# Side-chain changes in a nanobody designed against ribosome hibernation promoting factor

The starting design was a 126-residue nanobody (VHH), modelled with all three CDR loops against a helical face of ribosome hibernation promoting factor from Gammaproteobacteria. Every structure and binding outcome described here was computed rather than measured. Residues are numbered sequentially along each chain, not by an antibody scheme.

Target sequence: MEFQITGQNIKITEALRHTVEEKCSKFEQYFDHINGIHVILKVQKFNQIAEATAKVNGAELHASAQEDDMYAAIDAMVEKMARQLTKYKEKLKQH

Starting design: QVQLVESGGGLVQAGDSLRLSCAASGRILSIIYMAWFRQAPGKEREFVAAIIRISGTAYYADSVRGRFTISKDNAKNTVNLRMNSLKSEDTAIYYCAALTRPVGPYYYRPELYDYWGQGTQVTVSS

Computed backbone of the complex, before any changes:
Amino acid sequence: MEFQITGQNIKITEALRHTVEEKCSKFEQYFDHINGIHVILKVQKFNQIAEATAKVNGAELHASAQEDDMYAAIDAMVEKMARQLTKYKEKLKQH
Amino acid sequence: QVQLVESGGGLVQAGDSLRLSCAASGRILSIIYMAWFRQAPGKEREFVAAIIRISGTAYYADSVRGRFTISKDNAKNTVNLRMNSLKSEDTAIYYCAALTRPVGPYYYRPELYDYWGQGTQVTVSS
């Protein structure tokens, strides 16, 4: 699995990277065989935005969240991605 | 739910190298950290090294930094500890451990680890 973090208008500190790596470790609990995860952390004016793309066989799944605090944005994004991975796994079982 | 089995321990001389392996089975996708701890007779378990499963980011105790390397093999679900320039102070039972929840900077605390192997003895003679 490929794992990448990119910052836009924000420095990716060691603490921030550590947090993203810990929280995104849970994605494989919801879906086997994730080919890659790319997280983008952005600051736009007063908005803290966390986005993730999970590349799986047959799909790219996207989640995004915006909060006043980057750690909160990461938590919200992770929850959204978990729901999308679960939903996609259930769709595949219908066949 | 997670089972860990260490291997690779043995008797070596000071200055030698040794490679430990830890095989994980069960609910391995729940693992956030794999780590090595060690315990010398009459002492508490002490942190040696940890690795984050998905990224391969590694952390080391100061006493082993530059001498030990932790790495992962996702195909075999194993974590390895390459130990170079061994000293008599490295003599201990080495334990593999797994942690399945975020702990921030506290990955070095043994009481937070959920799963443990049985340990493998490393003895470094002078």
């Amino acid at each position: 699995m490929e794992f990448q973090i990119t910052g836009q208008n924000i420095k990716i500190t060691e603490a921030l990277r550590h947090t993203v790596e810990e929280k995104c470790s849970k994605f494989e609990q919801y879906f086997d065989h994730i080919n890659g995860i790319h997280v983008i952390l952005k600051v736009q004016k007063f908005n803290q935005i966390a986005e993730a793309t999970a590349k799986v066989n047959g799909a790219e799944l996207h989640a995004s969240a915006q909060e006043d605090d980057m750690y909160a944005a990461i938590d919200a994004m992770v929850e959204k991605m978990a729901r999308q991975l679960t939903k996609y796994k259930e769709k595949l079982k219908q066949h | 739910q997670v089972q860990l089995v260490e291997s690779g321990g043995g008797l070596v001389q000071a200055g030698d190298s040794l490679r430990l392996s830890c095989a994980a089975s069960g609910r391995i996708l729940s693992i956030i950290y794999m780590a090595w701890f060690r315990q010398a007779p009459g002492k508490e378990r002490e942190f040696v090294a940890a690795i984050i499963r998905i990224s391969g980011t590694a952390y080391y105790a100061d006493s082993v930094r530059g001498r030990f390397t932790i790495s992962k093999d996702n195909a075999k679900n194993t974590v390895n500890l390459r130990m170079n320039s061994l000293k008599s102070e490295d003599t201990a039972i080495y334990y593999c451990a797994a942690l399945t929840r975020p702990v921030g900077p506290y990955y070095y605390r043994p009481e937070l680890y959920d799963y443990w192997g049985q340990g493998t003895q490393v003895t470094v003679s002078s």

In the binder's CDR1, Leu29 lay against target Glu28, Ser30 against Gln29, and Ile32 against Glu22 and Ser25, while Tyr33 hydrogen-bonded to His18 and Glu22. In CDR2, Ile52, Ser55 and Thr57 gathered around target Glu21, Arg53 formed a salt bridge with Glu28, and Ile54 contacted Met1, Phe3, Cys24 and Ser25. In CDR3, Pro102 rested on target Glu22 and Lys26, and the Val103 and Gly104 backbones hydrogen-bonded to the helix. Binder Tyr59 and Tyr107 both touched target His18.

Each round altered the baseline, meaning the best design up to that point.

## 1. Leu29→Arg

With Leu29→Arg, the modelled complex seemed more tightly bound. The arginine preserved this CDR1 position's contact with target Glu28 and also reached Asp32. A long, positively charged side chain plausibly suited these acidic neighbours better than leucine, although no salt bridge was seen. The change was carried forward.

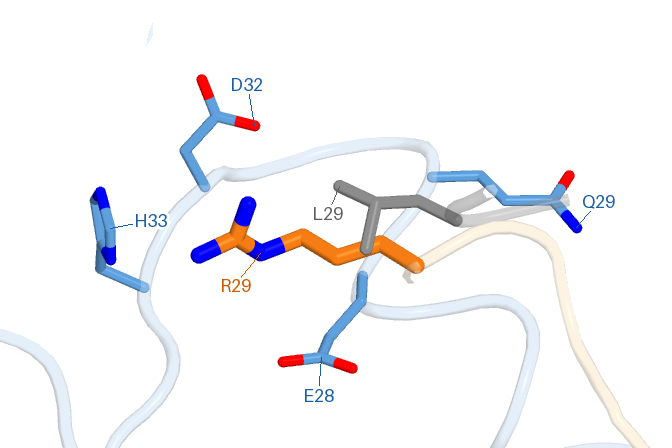
Leu29→Arg near target Glu28, Gln29, Asp32 and His33, with the old side chain in gray, the new one in orange and target residues in blue. Here and below, any dashes link polar atoms that lie close in one sampled model; the text goes by what most predictions agree on, which may be fewer bonds.

## 2. Gly104→Val

After Gly104→Val, predicted affinity was greatly diminished versus the baseline. The glycine backbone in CDR3 had hydrogen-bonded to target His18 and Glu22, whereas the variant could not be placed reliably. Glycine permits close approach and unusual backbone angles, either of which a branched side chain may have prevented. Gly104 was kept.

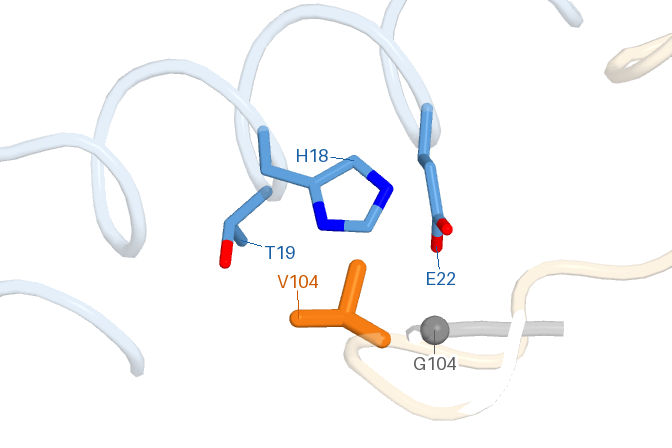
Gly104→Val beside target His18, Thr19 and Glu22.

## 3. Arg29→Ser and Val103→Pro

With Arg29→Ser and Val103→Pro, computed binding came out far weaker than for the baseline. Binder Arg29 had contacted target Glu28 and Asp32, and the Val103 backbone had bonded to Glu22. No dependable arrangement emerged for the variant. Serine has little reach and proline has no amide hydrogen to donate, so either could have contributed. Both were discarded.

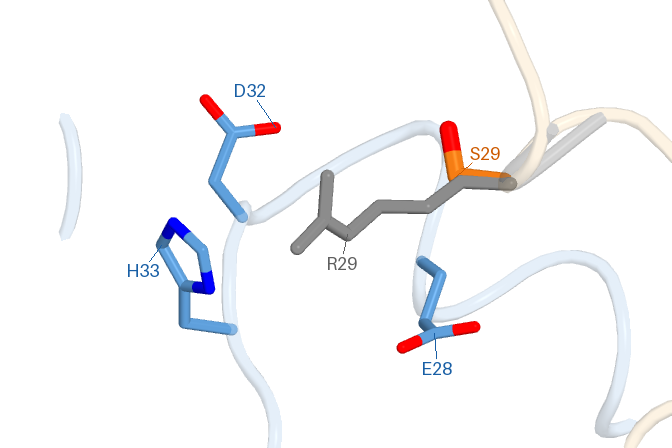
Arg29→Ser, with the variant laid onto the earlier design's pose, near target Glu28, Asp32 and His33.

## 4. Val103→Thr

Val103→Thr amounted to a predicted setback. Threonine retained the CDR3 backbone hydrogen bond to target Glu22 and added one from its side chain, so the contacts alone did not explain the loss. One possibility is that the new bond failed to repay the cost of removing water from the hydroxyl. Val103 stayed.

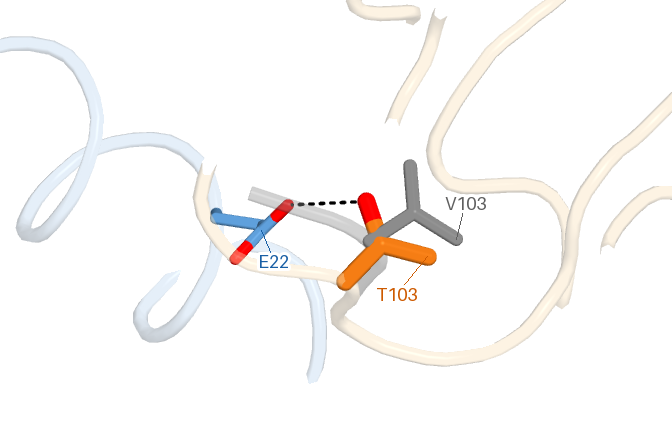
Val103→Thr beside target Glu22.

## 5. Ser55→Arg

With Ser55→Arg, the predicted complex seemed much more loosely bound. This CDR2 serine had sat against target Phe3 and Glu21 and hydrogen-bonded to the latter; with arginine, the binder's position became uncertain. Although its charge complemented Glu21, arginine was probably too large for the space. The baseline was unchanged.

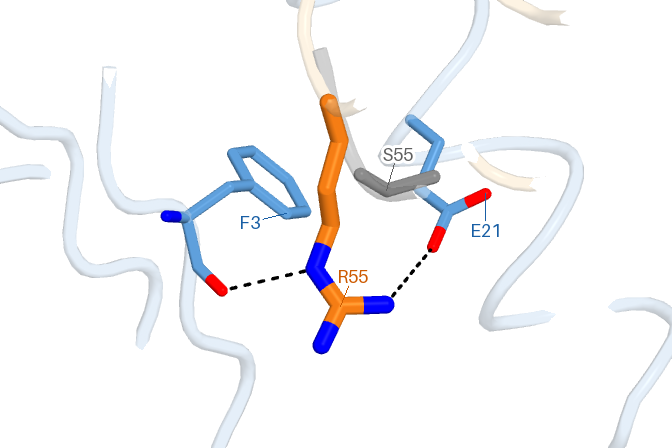
Ser55→Arg beside target Phe3 and Glu21.

## 6. Ile54→Leu

Ile54→Leu left computed affinity diminished relative to the baseline. The CDR2 isoleucine had fitted against target Met1, Phe3, Cys24 and Ser25, a largely nonpolar patch where the helix met a strand. The leucine variant gave no trustworthy pose. Because the two side chains are isomers, the result suggested that shape mattered here as well as hydrophobicity. Ile54 was retained.

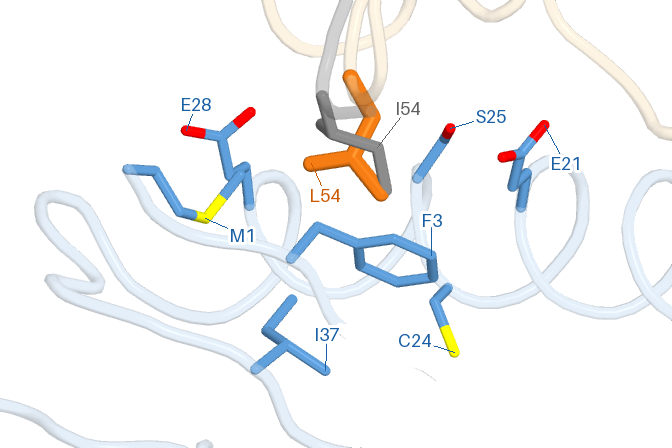
Ile54→Leu among target residues including Met1, Phe3, Cys24 and Ser25.

## 7. Ile32→Tyr

With Ile32→Tyr, modelled binding came out far weaker than for the baseline. Isoleucine in CDR1 had lain on target Glu22 and Ser25, about one helical turn apart, and the variant's contacts could not be assigned with confidence. The larger aromatic ring may have crowded the helix. The change was dropped.

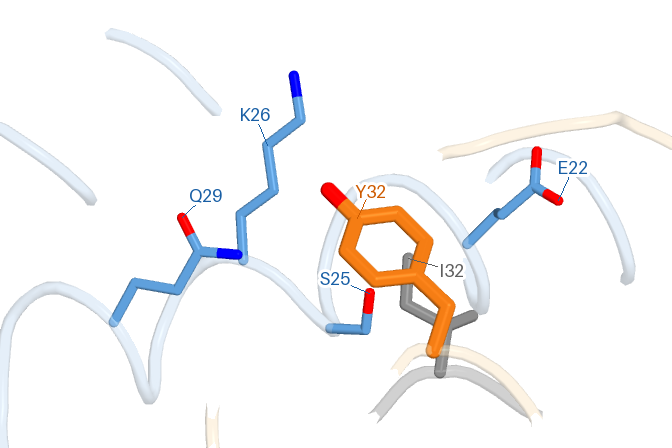
Ile32→Tyr near target Glu22, Ser25, Lys26 and Gln29.

## 8. Ile32→Asn

Ile32→Asn was a large setback in the predictions. No reliable binding geometry replaced the isoleucine's contacts with target Glu22 and Ser25. Asparagine is not bulky, so crowding could not readily account for both substitutions at this position. Together they implied a preference for a medium-sized nonpolar side chain, and Ile32 remained.

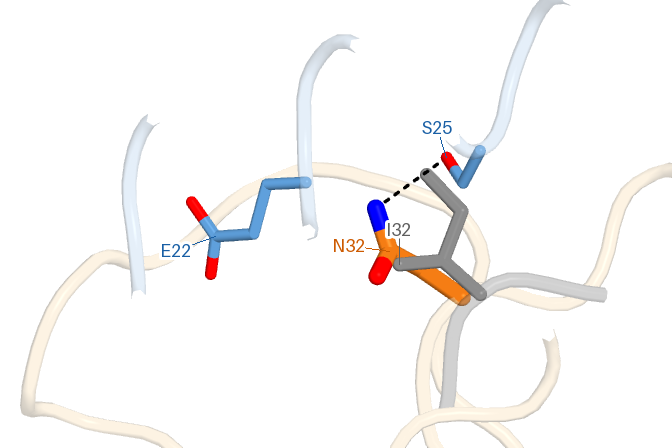
Ile32→Asn beside target Glu22 and Ser25.

## 9. Arg29→Leu and Val103→Ile

With Arg29→Leu and Val103→Ile, the computed complex seemed far more loosely bound. In the baseline, binder Arg29 met target Glu28 and Asp32 and the Val103 backbone bonded to Glu22; the variant had no well-defined placement. Restoring leucine undid the first round's change, but the starting design had docked with that residue. The larger Ile103 may therefore have disturbed CDR3 as well. Neither change was kept.

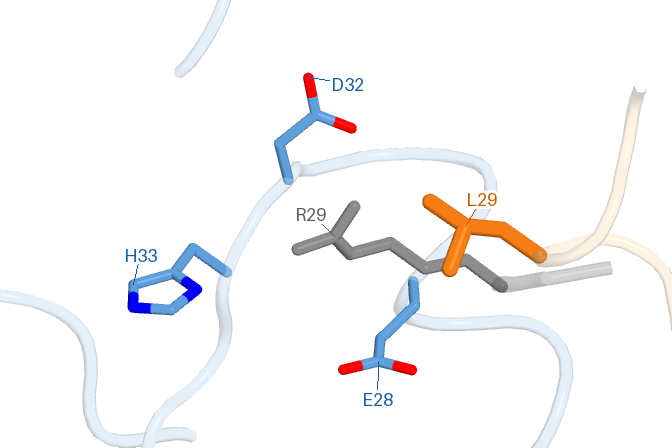
Arg29→Leu near target Glu28, Asp32 and His33.

## 10. Pro102→Met

After Pro102→Met, predicted affinity improved over the baseline. The CDR3 proline had contacted only target Glu22 in the baseline model, whereas methionine reached Glu22, Lys23 and Lys26. Its flexible nonpolar chain probably lay along the hydrocarbon portions of the lysines, although removing proline could also have relaxed the loop. Met102 joined Arg29 in the baseline.

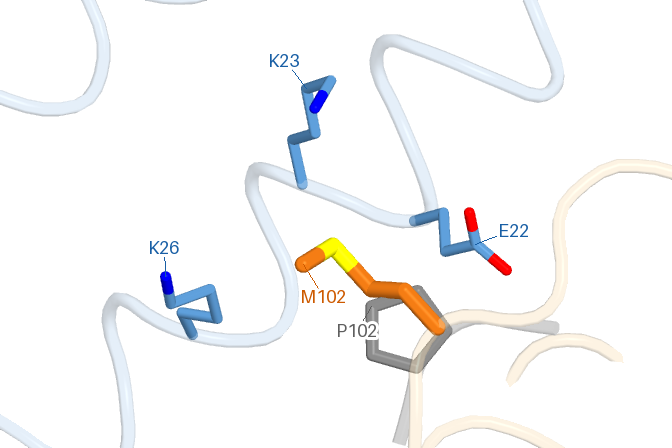
Pro102→Met beside target Glu22, Lys23 and Lys26.

## 11. Ser30→Ala

With Ser30→Ala, predicted binding came out about equal to the baseline. Both serine and alanine at this CDR1 position only grazed target Gln29, suggesting that the hydroxyl contributed little. Ser30 was left in place.

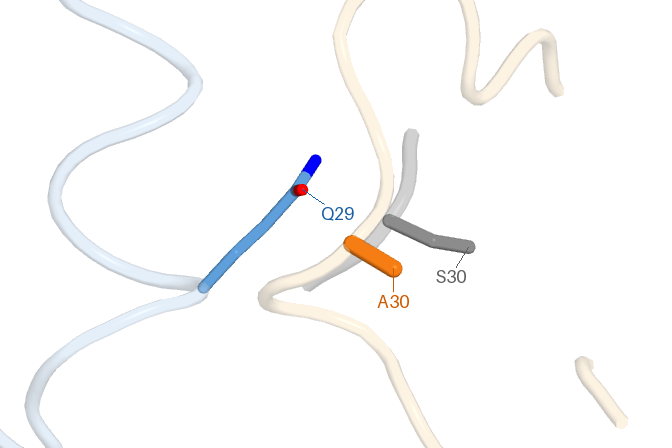
Ser30→Ala near target Gln29.

## 12. Ser55→Ala and Tyr59→Trp

Together, Ser55→Ala and Tyr59→Trp were a predicted improvement. In CDR2, Ala55 gave up the hydrogen bond to target Glu21 but stayed against Phe3 and Glu21. Binder Tyr59 had only brushed target Glu14 and His18 in the baseline, whereas Trp59 rested on His18. The broader ring may have covered the histidine better, and alanine may have suited the neighbouring phenylalanine. Neither change was tested alone, so the gain could not be apportioned. Both were carried forward.

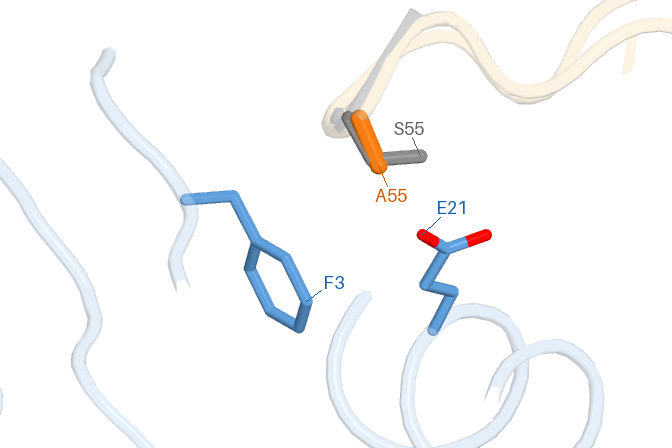
Ser55→Ala beside target Phe3 and Glu21.

## 13. Ser30→Ala

With Ser30→Ala applied to the updated baseline, the modelled complex seemed just as tightly bound. Contact with target Gln29 was again marginal for either residue, consistent with a peripheral position unaffected by the CDR2 changes. The alanine was not adopted.

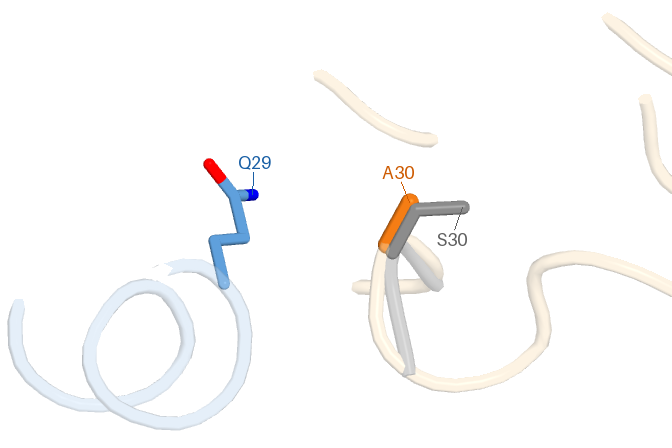
Ser30→Ala shown with target Gln29.

## 14. Ile28→Thr and Ala58→Pro

After Ile28→Thr and Ala58→Pro, computed affinity was diminished versus the baseline. Neither binder position, in CDR1 and CDR2 respectively, touched the target consistently before or after. Elsewhere, binder Arg29 exchanged its packing against target Glu28 for a hydrogen bond to that residue's backbone, and binder Ile52 gained contact with Glu22. These shifts suggested an indirect effect on loop shape, which could not be assigned to either change. Both were discarded.

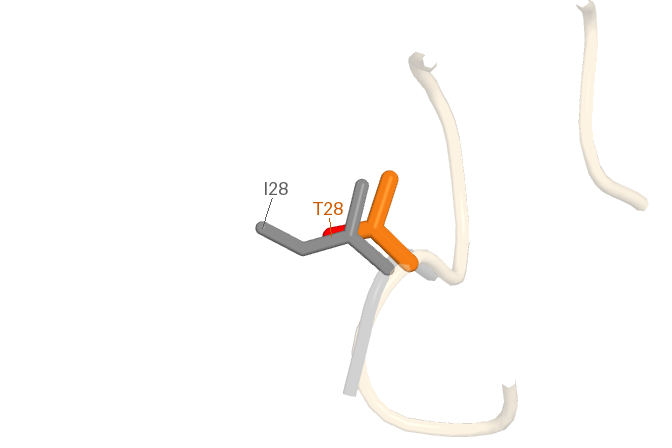
Ile28→Thr, with no target residue close enough to be drawn.

## 15. Glu111→Asp

With Glu111→Asp, modelled binding came out about level with the baseline. Neither side chain at this CDR3 position made lasting contact with the target, and the shorter one preserved the negative charge, which probably explained the lack of effect. Glu111 stayed.

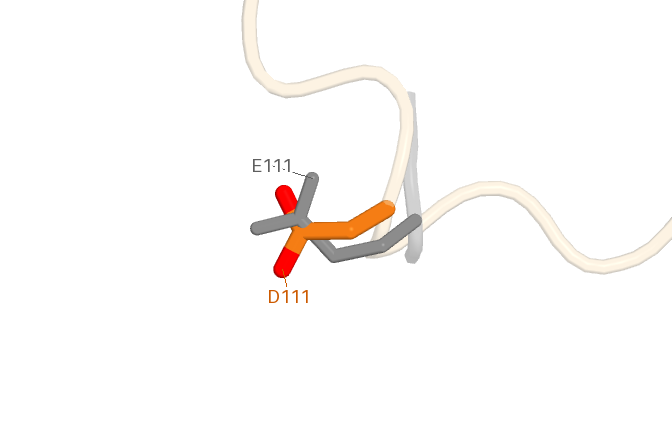
Glu111→Asp, with no target residue near enough to appear.

## 16. Arg29→Trp

Arg29→Trp was a predicted setback. Arginine had lain against target Glu28, whereas tryptophan settled on Gln29, and the backbone hydrogen bond from binder Gly104 to target His18 disappeared. The bulky, neutral ring may have shifted the binder while also removing a favorable charge. Arg29 was retained.

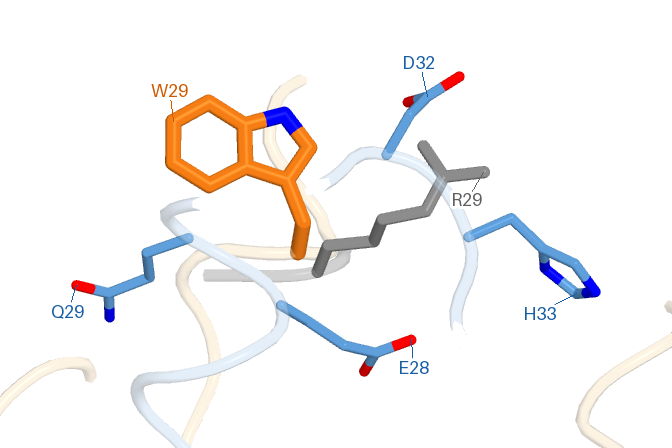
Arg29→Trp near target Glu28, Gln29, Asp32 and His33.

## The resulting design

The best design overall came from round 12 and carried Leu29→Arg, Ser55→Ala, Tyr59→Trp and Pro102→Met. Its predicted binding was far better than that of the starting design, although the interface was modelled with only moderate confidence.

Final design: QVQLVESGGGLVQAGDSLRLSCAASGRIRSIIYMAWFRQAPGKEREFVAAIIRIAGTAWYADSVRGRFTISKDNAKNTVNLRMNSLKSEDTAIYYCAALTRMVGPYYYRPELYDYWGQGTQVTVSS

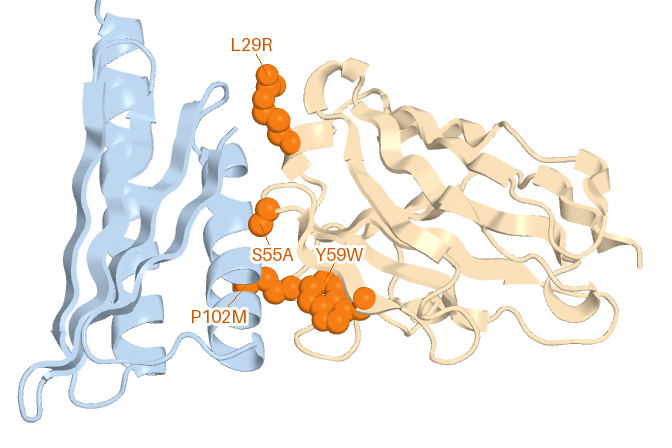
The whole final complex, with the target in pale blue, the binder in pale orange and the side chains that differ from the start as orange spheres.

## What the target wants from a binder

The predictions favored a polar core built around target His18, Glu21 and Glu22. Binder Tyr33, Thr57 and the Val103 and Gly104 backbones supplied its hydrogen bonds, while aromatic Trp59 and Tyr107 lay against His18. Around this core, the models preferred isoleucine at binder position 32, on the helix, and at 54, on the patch around target Phe3. Position 55 appeared to need a small side chain, with alanine favored in combination with Trp59.

Longer side chains suited other sites. Binder Arg29 and Arg53 placed positive charge beside target Glu28, and flexible, nonpolar Met102 reached Lys23 and Lys26. Conservative changes at binder positions 30 and 111 made little difference.

The predictions argued against added bulk at binder positions 55 and 104, tyrosine or asparagine at 32, tryptophan at 29, and the pairing of Thr28 with Pro58. Even the close substitutes Leu54 and Thr103 were disfavored, the latter despite an extra hydrogen bond.